The target is a Lin0512 family protein with this sequence: MKQVMFVELGMGVDLHGQDVTKAAVRAVRNAIERNSMPGMRALVDGDTGRMQVRVHLAVPADADRLDHEAVKAVFPYGAVSIQVTSGGMLAPSGIFLADKNDRNEQIYVVNAAVEVGI

The starting design is a helical minibinder of 70 residues: HDIELIMEKLEYKSMLNFAKGLSKKEEYKDLAKAILEQILAWIEQSPNKDDPIIKEFVEIAKSMLKELNN

Structure prediction before any mutation:
């Protein structure tokens, strides 16, 4: 990426089931929702091959289980790369729902920073 | 419990952790600064900016920015 044009921030949670991929997908969707998708298209003048997207994910647990392709699929165009760091949060819910595939009572919190540029 | 306030606090706290982790690597220091500045901008516009815990988050973000600017 030669130049970062803007950065969008998002948070995603998975309340039950402790699914790091669901939390990460929600984090990047949240980041994109704060940013205007038409604004991104205008910046690349309709040339979708010019857009580069770097996704930084802060993950509290199970980073090795993260489905990178599921996260990349959130982005409609651009060359997408993912960097994963330790971060996010494990927050107590106080509730265990076996029928929701809970392994514990913790909420997974994933943070995303989405850098967009050329 | 005000669920919106709880979620707001969760976001600021997790984003502070995010910036802290990134600040350990030189290549991510500019991104860490951007996150901290965004946290402060979000809080400035929040109807809950006078909450004691949110005020503490403001001071943490300012302290981290001061360290990163050295």
């Amino acid at each position: 990426m030669k130049q970062v044009m803007f950065v969008e921030l998002g948070m995603g949670v998975d309340l039950h089931g402790q699914d790091v991929t669901k939390a990460a997908v929600r984090a990047v969707r949240n980041a994109i929702e704060r940013n205007s998708m038409p604004g991104m298209r205008a910046l690349v003048d309709g040339d979708t091959g010019r857009m580069q997207v770097r996704v930084h994910l802060a993950v509290p647990a199970d980073a090795d289980r993260l489905d990178h392709e599921a996260v990349k699929a959130v982005f409609p165009y651009g060359a997408v790369s993912i960097q994963v760091t330790s971060g996010g949060m494990l927050a107590p819910s106080g509730i265990f729902l076996a029928d929701k595939n809970d392994r514990n009572e913790q909420i997974y919190v994933v943070n995303a920073a989405v850098e967009v540029g050329i | 419990h005000d669920i919106e306030l709880i979620m707001e606090k969760l976001e600021y706290k997790s984003m502070l952790n995010f910036a802290k982790g990134l600040s350990k690597k030189e290549e991510y220091k500019d991104l860490a600064k951007a996150i901290l500045e965004q946290i402060l901008a979000w809080i400035e516009q929040s109807p809950n900016k006078d909450d004691p815990i949110i005020k503490e988050f403001v001071e943490i973000a300012k302290s981290m920015l001061k360290e990163l600017n050295n």

The binder's first two helices lie across a face of the target built from β-strands. On that face, nonpolar side chains such as Leu9, Met11, Met89 and Val109 sit among polar ones such as His56, Asn111 and Glu115. All structures here are computed, and every outcome comes from a model's assessment of the predicted interface, with nothing measured. Each trial makes substitutions in the parent, meaning the best design so far, and is compared with it.

## Trial 1: Y28R/L31V

In the binder's second helix, Tyr28 touches target His56, while Leu31 meets target Val7, His56, Ala113 and Glu115. With Y28R/L31V, does the binder become less sticky toward the target?

Yes, it is predicted to be less sticky, and the parent stays. Arg28 only grazes target Gln83 and Thr85. Val31 keeps His56 and Glu115 but loses its two nonpolar partners, although binder Ala34 now reaches Val7. Thinner packing may be the cause, and either substitution could be responsible.

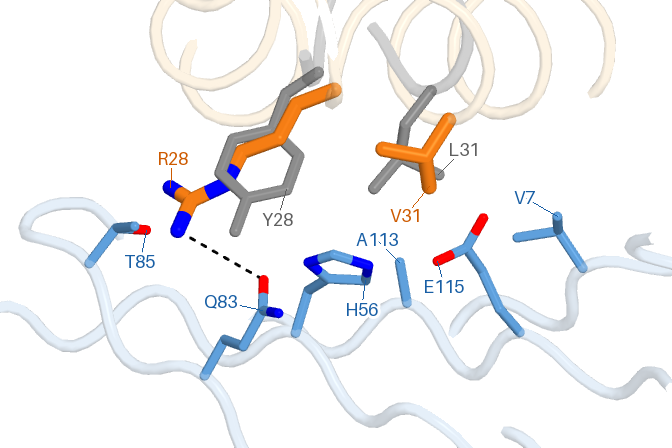
Y28R/L31V, with old side chains in gray, new ones in orange, and target residues including Val7, His56 and Gln83 in blue. Only one of the repeated predictions is pictured each time, with dashes for its possible hydrogen bonds; the text follows the consensus of the predictions, so the two can differ.

## Trial 2: E11D/F18Y

In the binder's first helix, Glu11 touches target Met11 and forms a salt bridge with target Arg34. Binder Phe18 nestles among target His56, Ala58, Asn111, Ala112 and Ala113. Is binding preserved in the E11D/F18Y variant?

No, predicted binding is greatly reduced. Asp11 keeps both interactions, but Tyr18 loses His56 and Ala112, and binder Leu31 parts from target His56 and Glu115. The added hydroxyl may fit poorly where the phenyl ring sits, though Asp11 could also contribute.

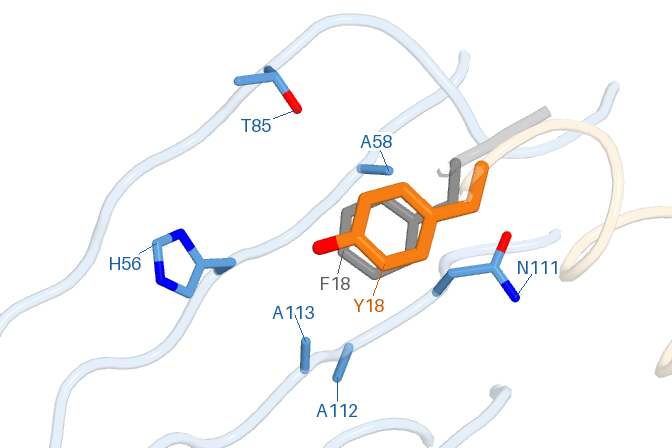
F18Y beside target His56, Ala58, Asn111, Ala112 and Ala113.

## Trial 3: F18R/Q38R

Binder Phe18 occupies the patch around target Ala58 and Ala113, and Gln38, in the second helix, rests against target Leu9. How would you describe the impact of F18R/Q38R on binding?

Strongly negative, the prediction suggests. The variant cannot be placed reliably on the target, so there are no new contacts to read. Burying a charge in place of Phe18 is a plausible cost, but the two arginines are not tested separately.

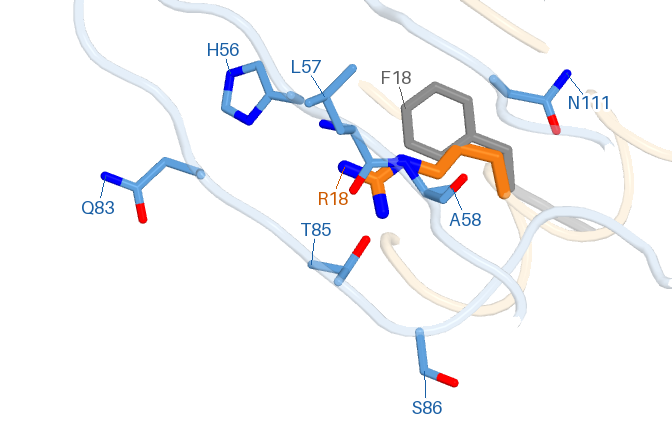
F18R, overlaid on the parent's pose, near target His56, Ala58, Thr85 and Asn111.

## Trial 4: L10M/E11M

Leu10, in the binder's first helix, lies against target Met89 and Val109, while its neighbour Glu11 engages target Met11 and Arg34. Is binding lost with L10M/E11M?

No, it is predicted to stay about the same, and the parent is retained. Both methionines keep the nonpolar contacts. The salt bridge disappears, and binder Asn17 gains a hydrogen bond to the backbone of target Gly88. The bridge may be worth little, or its loss may be offset.

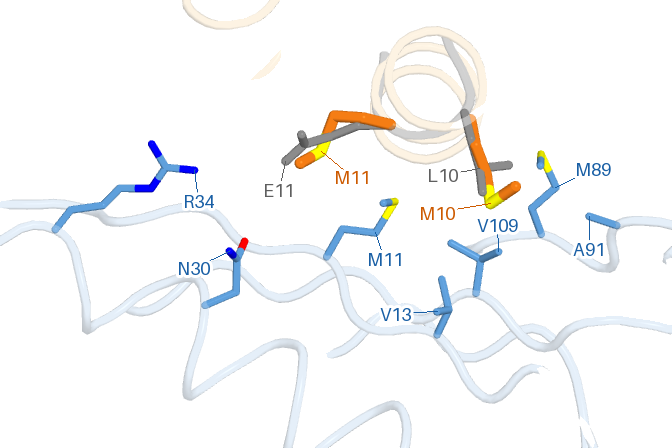
L10M/E11M with target Met11, Arg34, Met89 and Val109.

## Trial 5: H1G/M15F

Binder His1, at the tip of the chain, has no lasting contact with the target. Met15, in the first helix, touches target Leu9, Gly10 and Asn111. Does H1G/M15F make the binder less sticky?

No, it is predicted to become stickier, and this variant becomes the parent. Gly1 also stays clear of the target, while Phe15 has the same partners as the methionine. A broad, rigid ring may cover the strand at Gly10 more fully, although its effect is not separated from that of H1G.

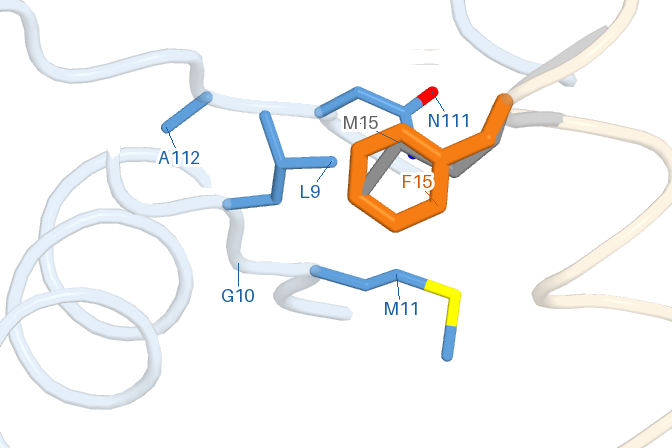
M15F against target Leu9, Gly10 and Asn111.

## Trial 6: L10I/E11K

Binder Leu10 still touches target Met89 and Val109, and binder Glu11 still meets target Met11 and pairs with Arg34. Is binding preserved with L10I/E11K?

It is preserved and improved in the prediction, so both substitutions are carried forward. Ile10 and Lys11 keep the nonpolar contacts, without the salt bridge. Binder Ser14 shifts from target Met89 to Gly88, and binder Asn17 meets target Gly87 and hydrogen-bonds to the Gly88 backbone. In the second helix, Tyr28 loses a hydrogen bond to target Gln83 and Leu31 leaves target Val7. A closer fit of the first helix to the target's glycine loop may outweigh these losses.

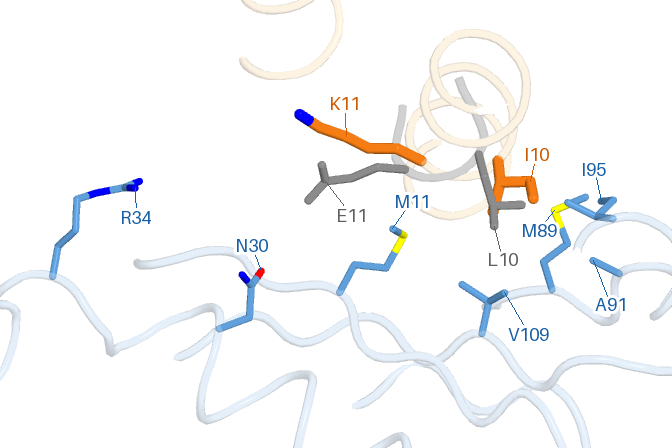
L10I/E11K with target Met11, Arg34, Met89 and Val109.

## Trial 7: W42M/E56Q

Trp42, in the binder's second helix, leans on target Leu9, whereas Glu56, in the third, makes no regular target contact. What impact does W42M/E56Q have on binding?

A negative one is predicted, and the variant is dropped. Met42 still reaches Leu9, and the second helix gains contacts with target Val7 and Glu115. However, binder Ser14 and Asn17 let go of the target's Gly87 and Gly88 loop. The bulky tryptophan may help seat the binder so that these loop contacts form.

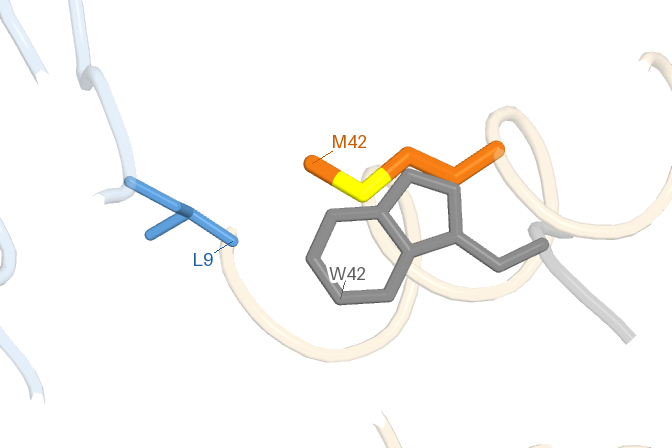
W42M next to target Leu9.

## Trial 8: I6D/F15Q

Early in the binder's first helix, Ile6 touches target Ile95. Further along, Phe15 covers target Leu9, Gly10 and Asn111. Is binding lost with I6D/F15Q?

Yes, modelled binding declines steeply. Asp6 has no stable partner, and Gln15 trades the ring's packing for a hydrogen bond to the Gly10 backbone. Binder Asn17 and Phe18 also lose target Gly87 and Thr85, respectively. The hydrogen bond probably cannot repay the loss of buried nonpolar surface.

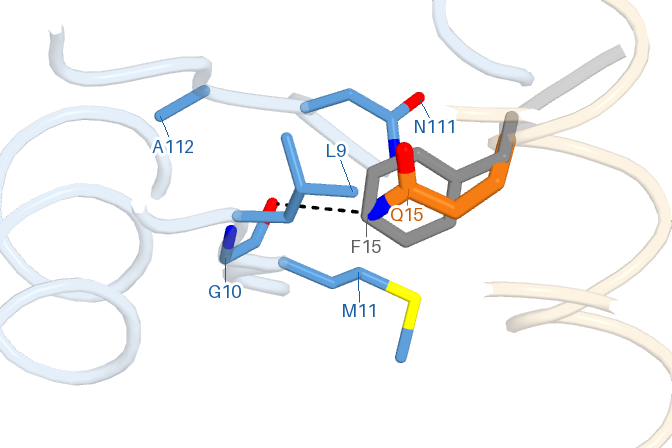
F15Q beside target Leu9, Gly10 and Asn111.

## Trial 9: I6V/Y28R

Binder Ile6 contacts target Ile95, and binder Tyr28 contacts target His56. With I6V/Y28R, does the binder become less sticky?

No, it is predicted to be about equally sticky, and the parent stays. Val6 falls short of Ile95, while Arg28 lies against target Gln83 and hydrogen-bonds to it. Neither original contact seems essential. This hints that L31V matters more than Y28R in trial 1, although the parents differ.

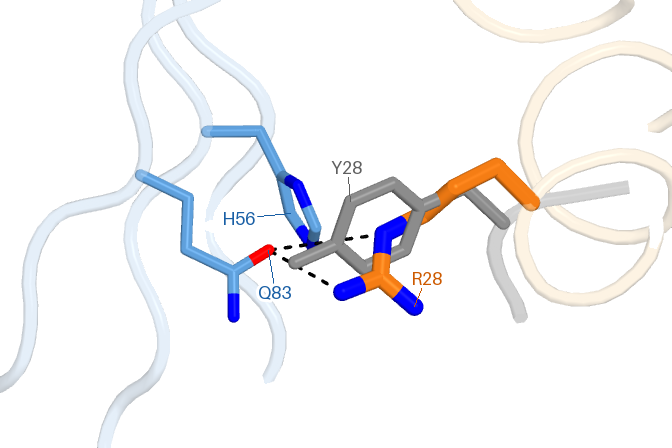
Y28R with target His56 and Gln83.

## Trial 10: I10V/L22Q

In the binder's first helix, Ile10 meets target Met89 and Val109, and Leu22 meets target Thr85. Is binding preserved in the I10V/L22Q variant?

Yes, computed binding is essentially preserved, though the variant does not replace the parent. Val10 keeps both partners, while Gln22 only brushes target His56 and Thr85. Nearby, the first helix gains some contacts and loses others. A smaller nonpolar residue appears sufficient at position 10, and position 22 seems to tolerate a polar one.

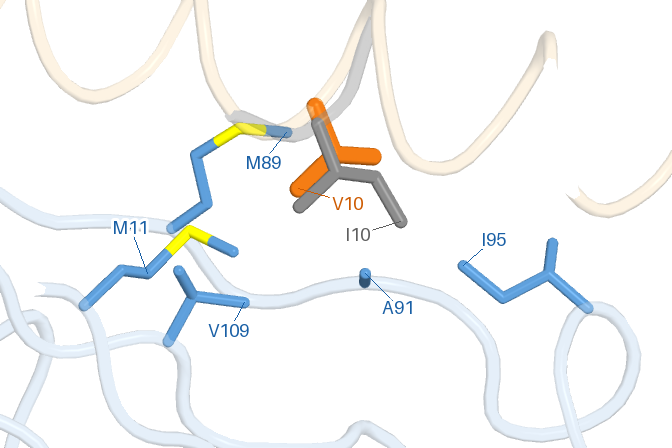
I10V near target Met89, Ala91 and Val109.

## Trial 11: K11W/G21Y

Binder Lys11 rests against target Met11, and Gly21, late in the first helix, skims target Thr85 and Ser86. How would you describe the impact of K11W/G21Y?

Strongly negative, according to the prediction. Trp11 reaches target Met11, Asn30 and Arg34, and Tyr21 contacts Ser86. Yet binder Ser14 moves from target Gly88 to Met89, and binder Asn17 loses target Gly87. One or both large rings may push the helix out of its preferred seat despite the added contacts.

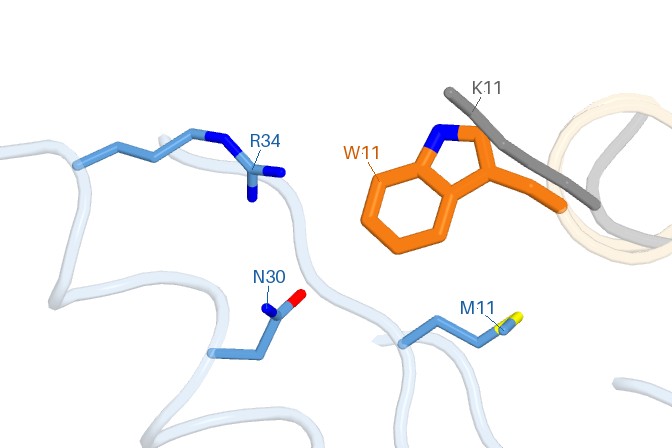
K11W with target Met11, Asn30 and Arg34.

## Trial 12: I10Y/L31Q

Binder Ile10 sits against target Met89 and Val109, and binder Leu31 against target His56 and Ala113. Is binding lost with I10Y/L31Q?

Yes, it is predicted to decline sharply. Tyr10 keeps Met89 but exchanges Val109 for target Ala91. Gln31 replaces the leucine's packing with hydrogen bonds to target His56 and Glu115, and binder Phe18 loses target Thr85. Tyrosine may be too large here, and glutamine's new bonds may gain little over those it would make with water.

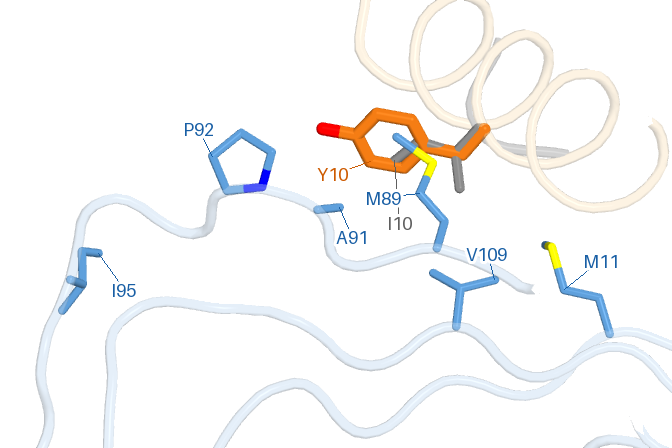
I10Y among target Met89, Ala91, Ile95 and Val109.

## Trial 13: F18K/Q38F

Binder Phe18 now touches target His56, Ala58, Thr85, Asn111, Ala112 and Ala113, while binder Gln38 touches target Leu9. Does F18K/Q38F make the binder less sticky?

Yes, far less sticky in the prediction, which finds no dependable arrangement of the complex. Tyrosine, arginine and lysine at position 18 all accompany large losses. Each comes with another substitution, but the pattern suggests that this patch needs a nonpolar ring.

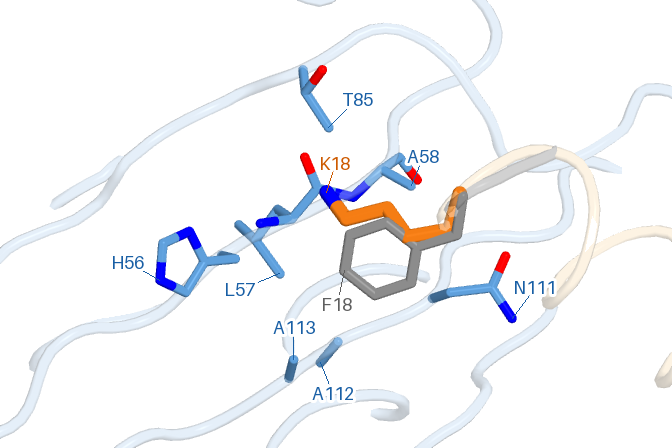
F18K, overlaid on the parent's pose, near target His56, Ala58, Asn111 and Ala113.

## Trial 14: M7E/F15M

Met7, in the binder's first helix, contacts Phe96 in a target loop, and binder Phe15 covers target Leu9, Gly10 and Asn111. Is binding preserved with M7E/F15M?

No, it is predicted to be greatly reduced. Met15 retains the ring's partners, but Glu7 makes no lasting contact. The lost packing against Phe96 is a likely contributor, since a carboxylate is a poor match for an aromatic face.

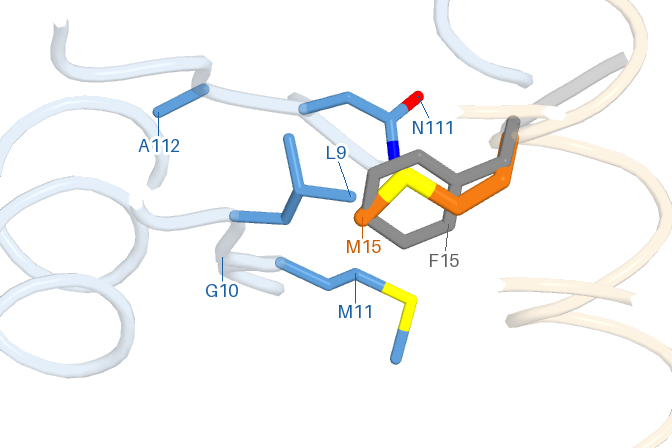
F15M against target Leu9, Gly10 and Asn111.

## Trial 15: M7K/K11M

Binder Met7 touches target Phe96, and binder Lys11 touches target Met11. What is the impact of M7K/K11M on binding?

Negative, going by the prediction. The new methionine keeps the contact at position 11, while Lys7 does not hold Phe96. Since methionine at position 11 is tolerated in trial 4, the loss of Met7 is the likelier cause.

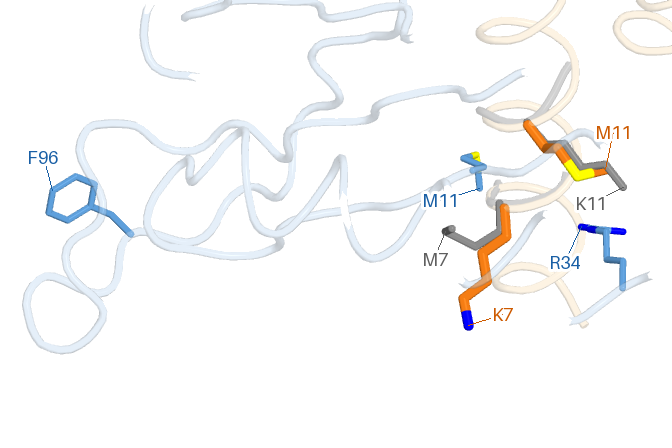
M7K/K11M with target Met11, Arg34 and Phe96.

## Trial 16: F15M/G21N

Binder Phe15 lies over target Leu9, Gly10 and Asn111, while binder Gly21 lightly contacts target Thr85 and Ser86. Is binding lost with F15M/G21N?

No, predicted binding is about the same, and the parent stays. Met15 keeps the same partners, and Asn21 just grazes Ser86. Binder Leu31 gains target Val7 and Glu115, while binder Asn17 loses the glycine loop and binder Phe18 loses Thr85. Methionine therefore seems workable at position 15, which points toward M7E in trial 14. The contacts do not clearly explain why reversing M15F costs so little after the gain in trial 5.

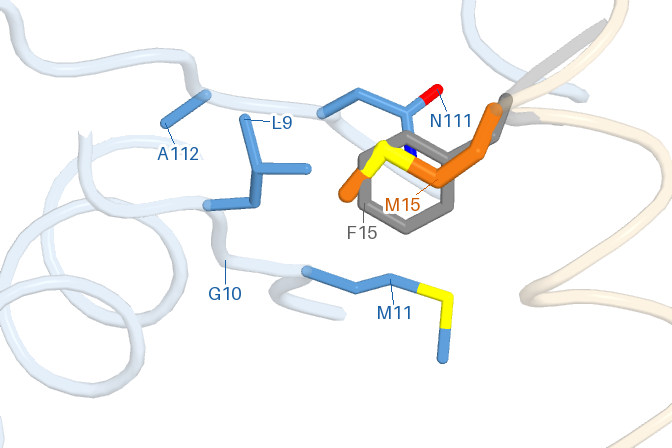
F15M beside target Leu9, Gly10, Met11 and Asn111.

## The best design

The best design comes from trial 6 and carries H1G/L10I/E11K/M15F. It is predicted to bind far better than the starting design, with a confidently modelled interface.

Its sequence is: GDIELIMEKIKYKSFLNFAKGLSKKEEYKDLAKAILEQILAWIEQSPNKDDPIIKEFVEIAKSMLKELNN

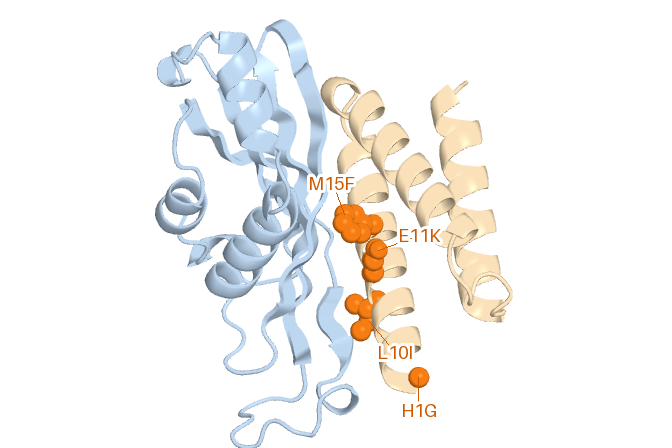
The whole final complex, with the target in pale blue, the binder in pale orange, and side chains that differ from the start as orange spheres.

## What this target wants

The predictions favor a largely nonpolar stripe along the binder's first helix, although paired substitutions make each position's role an inference. The strongest cases are phenylalanine at 18, against target His56, Ala58 and Ala113, and methionine at 7, against target Phe96. Position 15 suits phenylalanine or methionine over target Leu9 and Gly10. Position 10 suits an aliphatic side chain against target Met89 and Val109. At position 11, lysine or methionine can lie along target Met11, and a salt bridge to target Arg34 appears unnecessary.

On the second helix, the predictions favor keeping Leu31 by target His56 and Ala113, and Trp42 by target Leu9. Binder positions 6, 22 and 28 allow some variation. Avoid charges at binder positions 7 and 18, and tyrosine at 18. Be wary of glutamine at 15 or 31 and of large rings at 10, 11 or 21, since variants carrying them are predicted to bind much more weakly even when they add hydrogen bonds or contacts.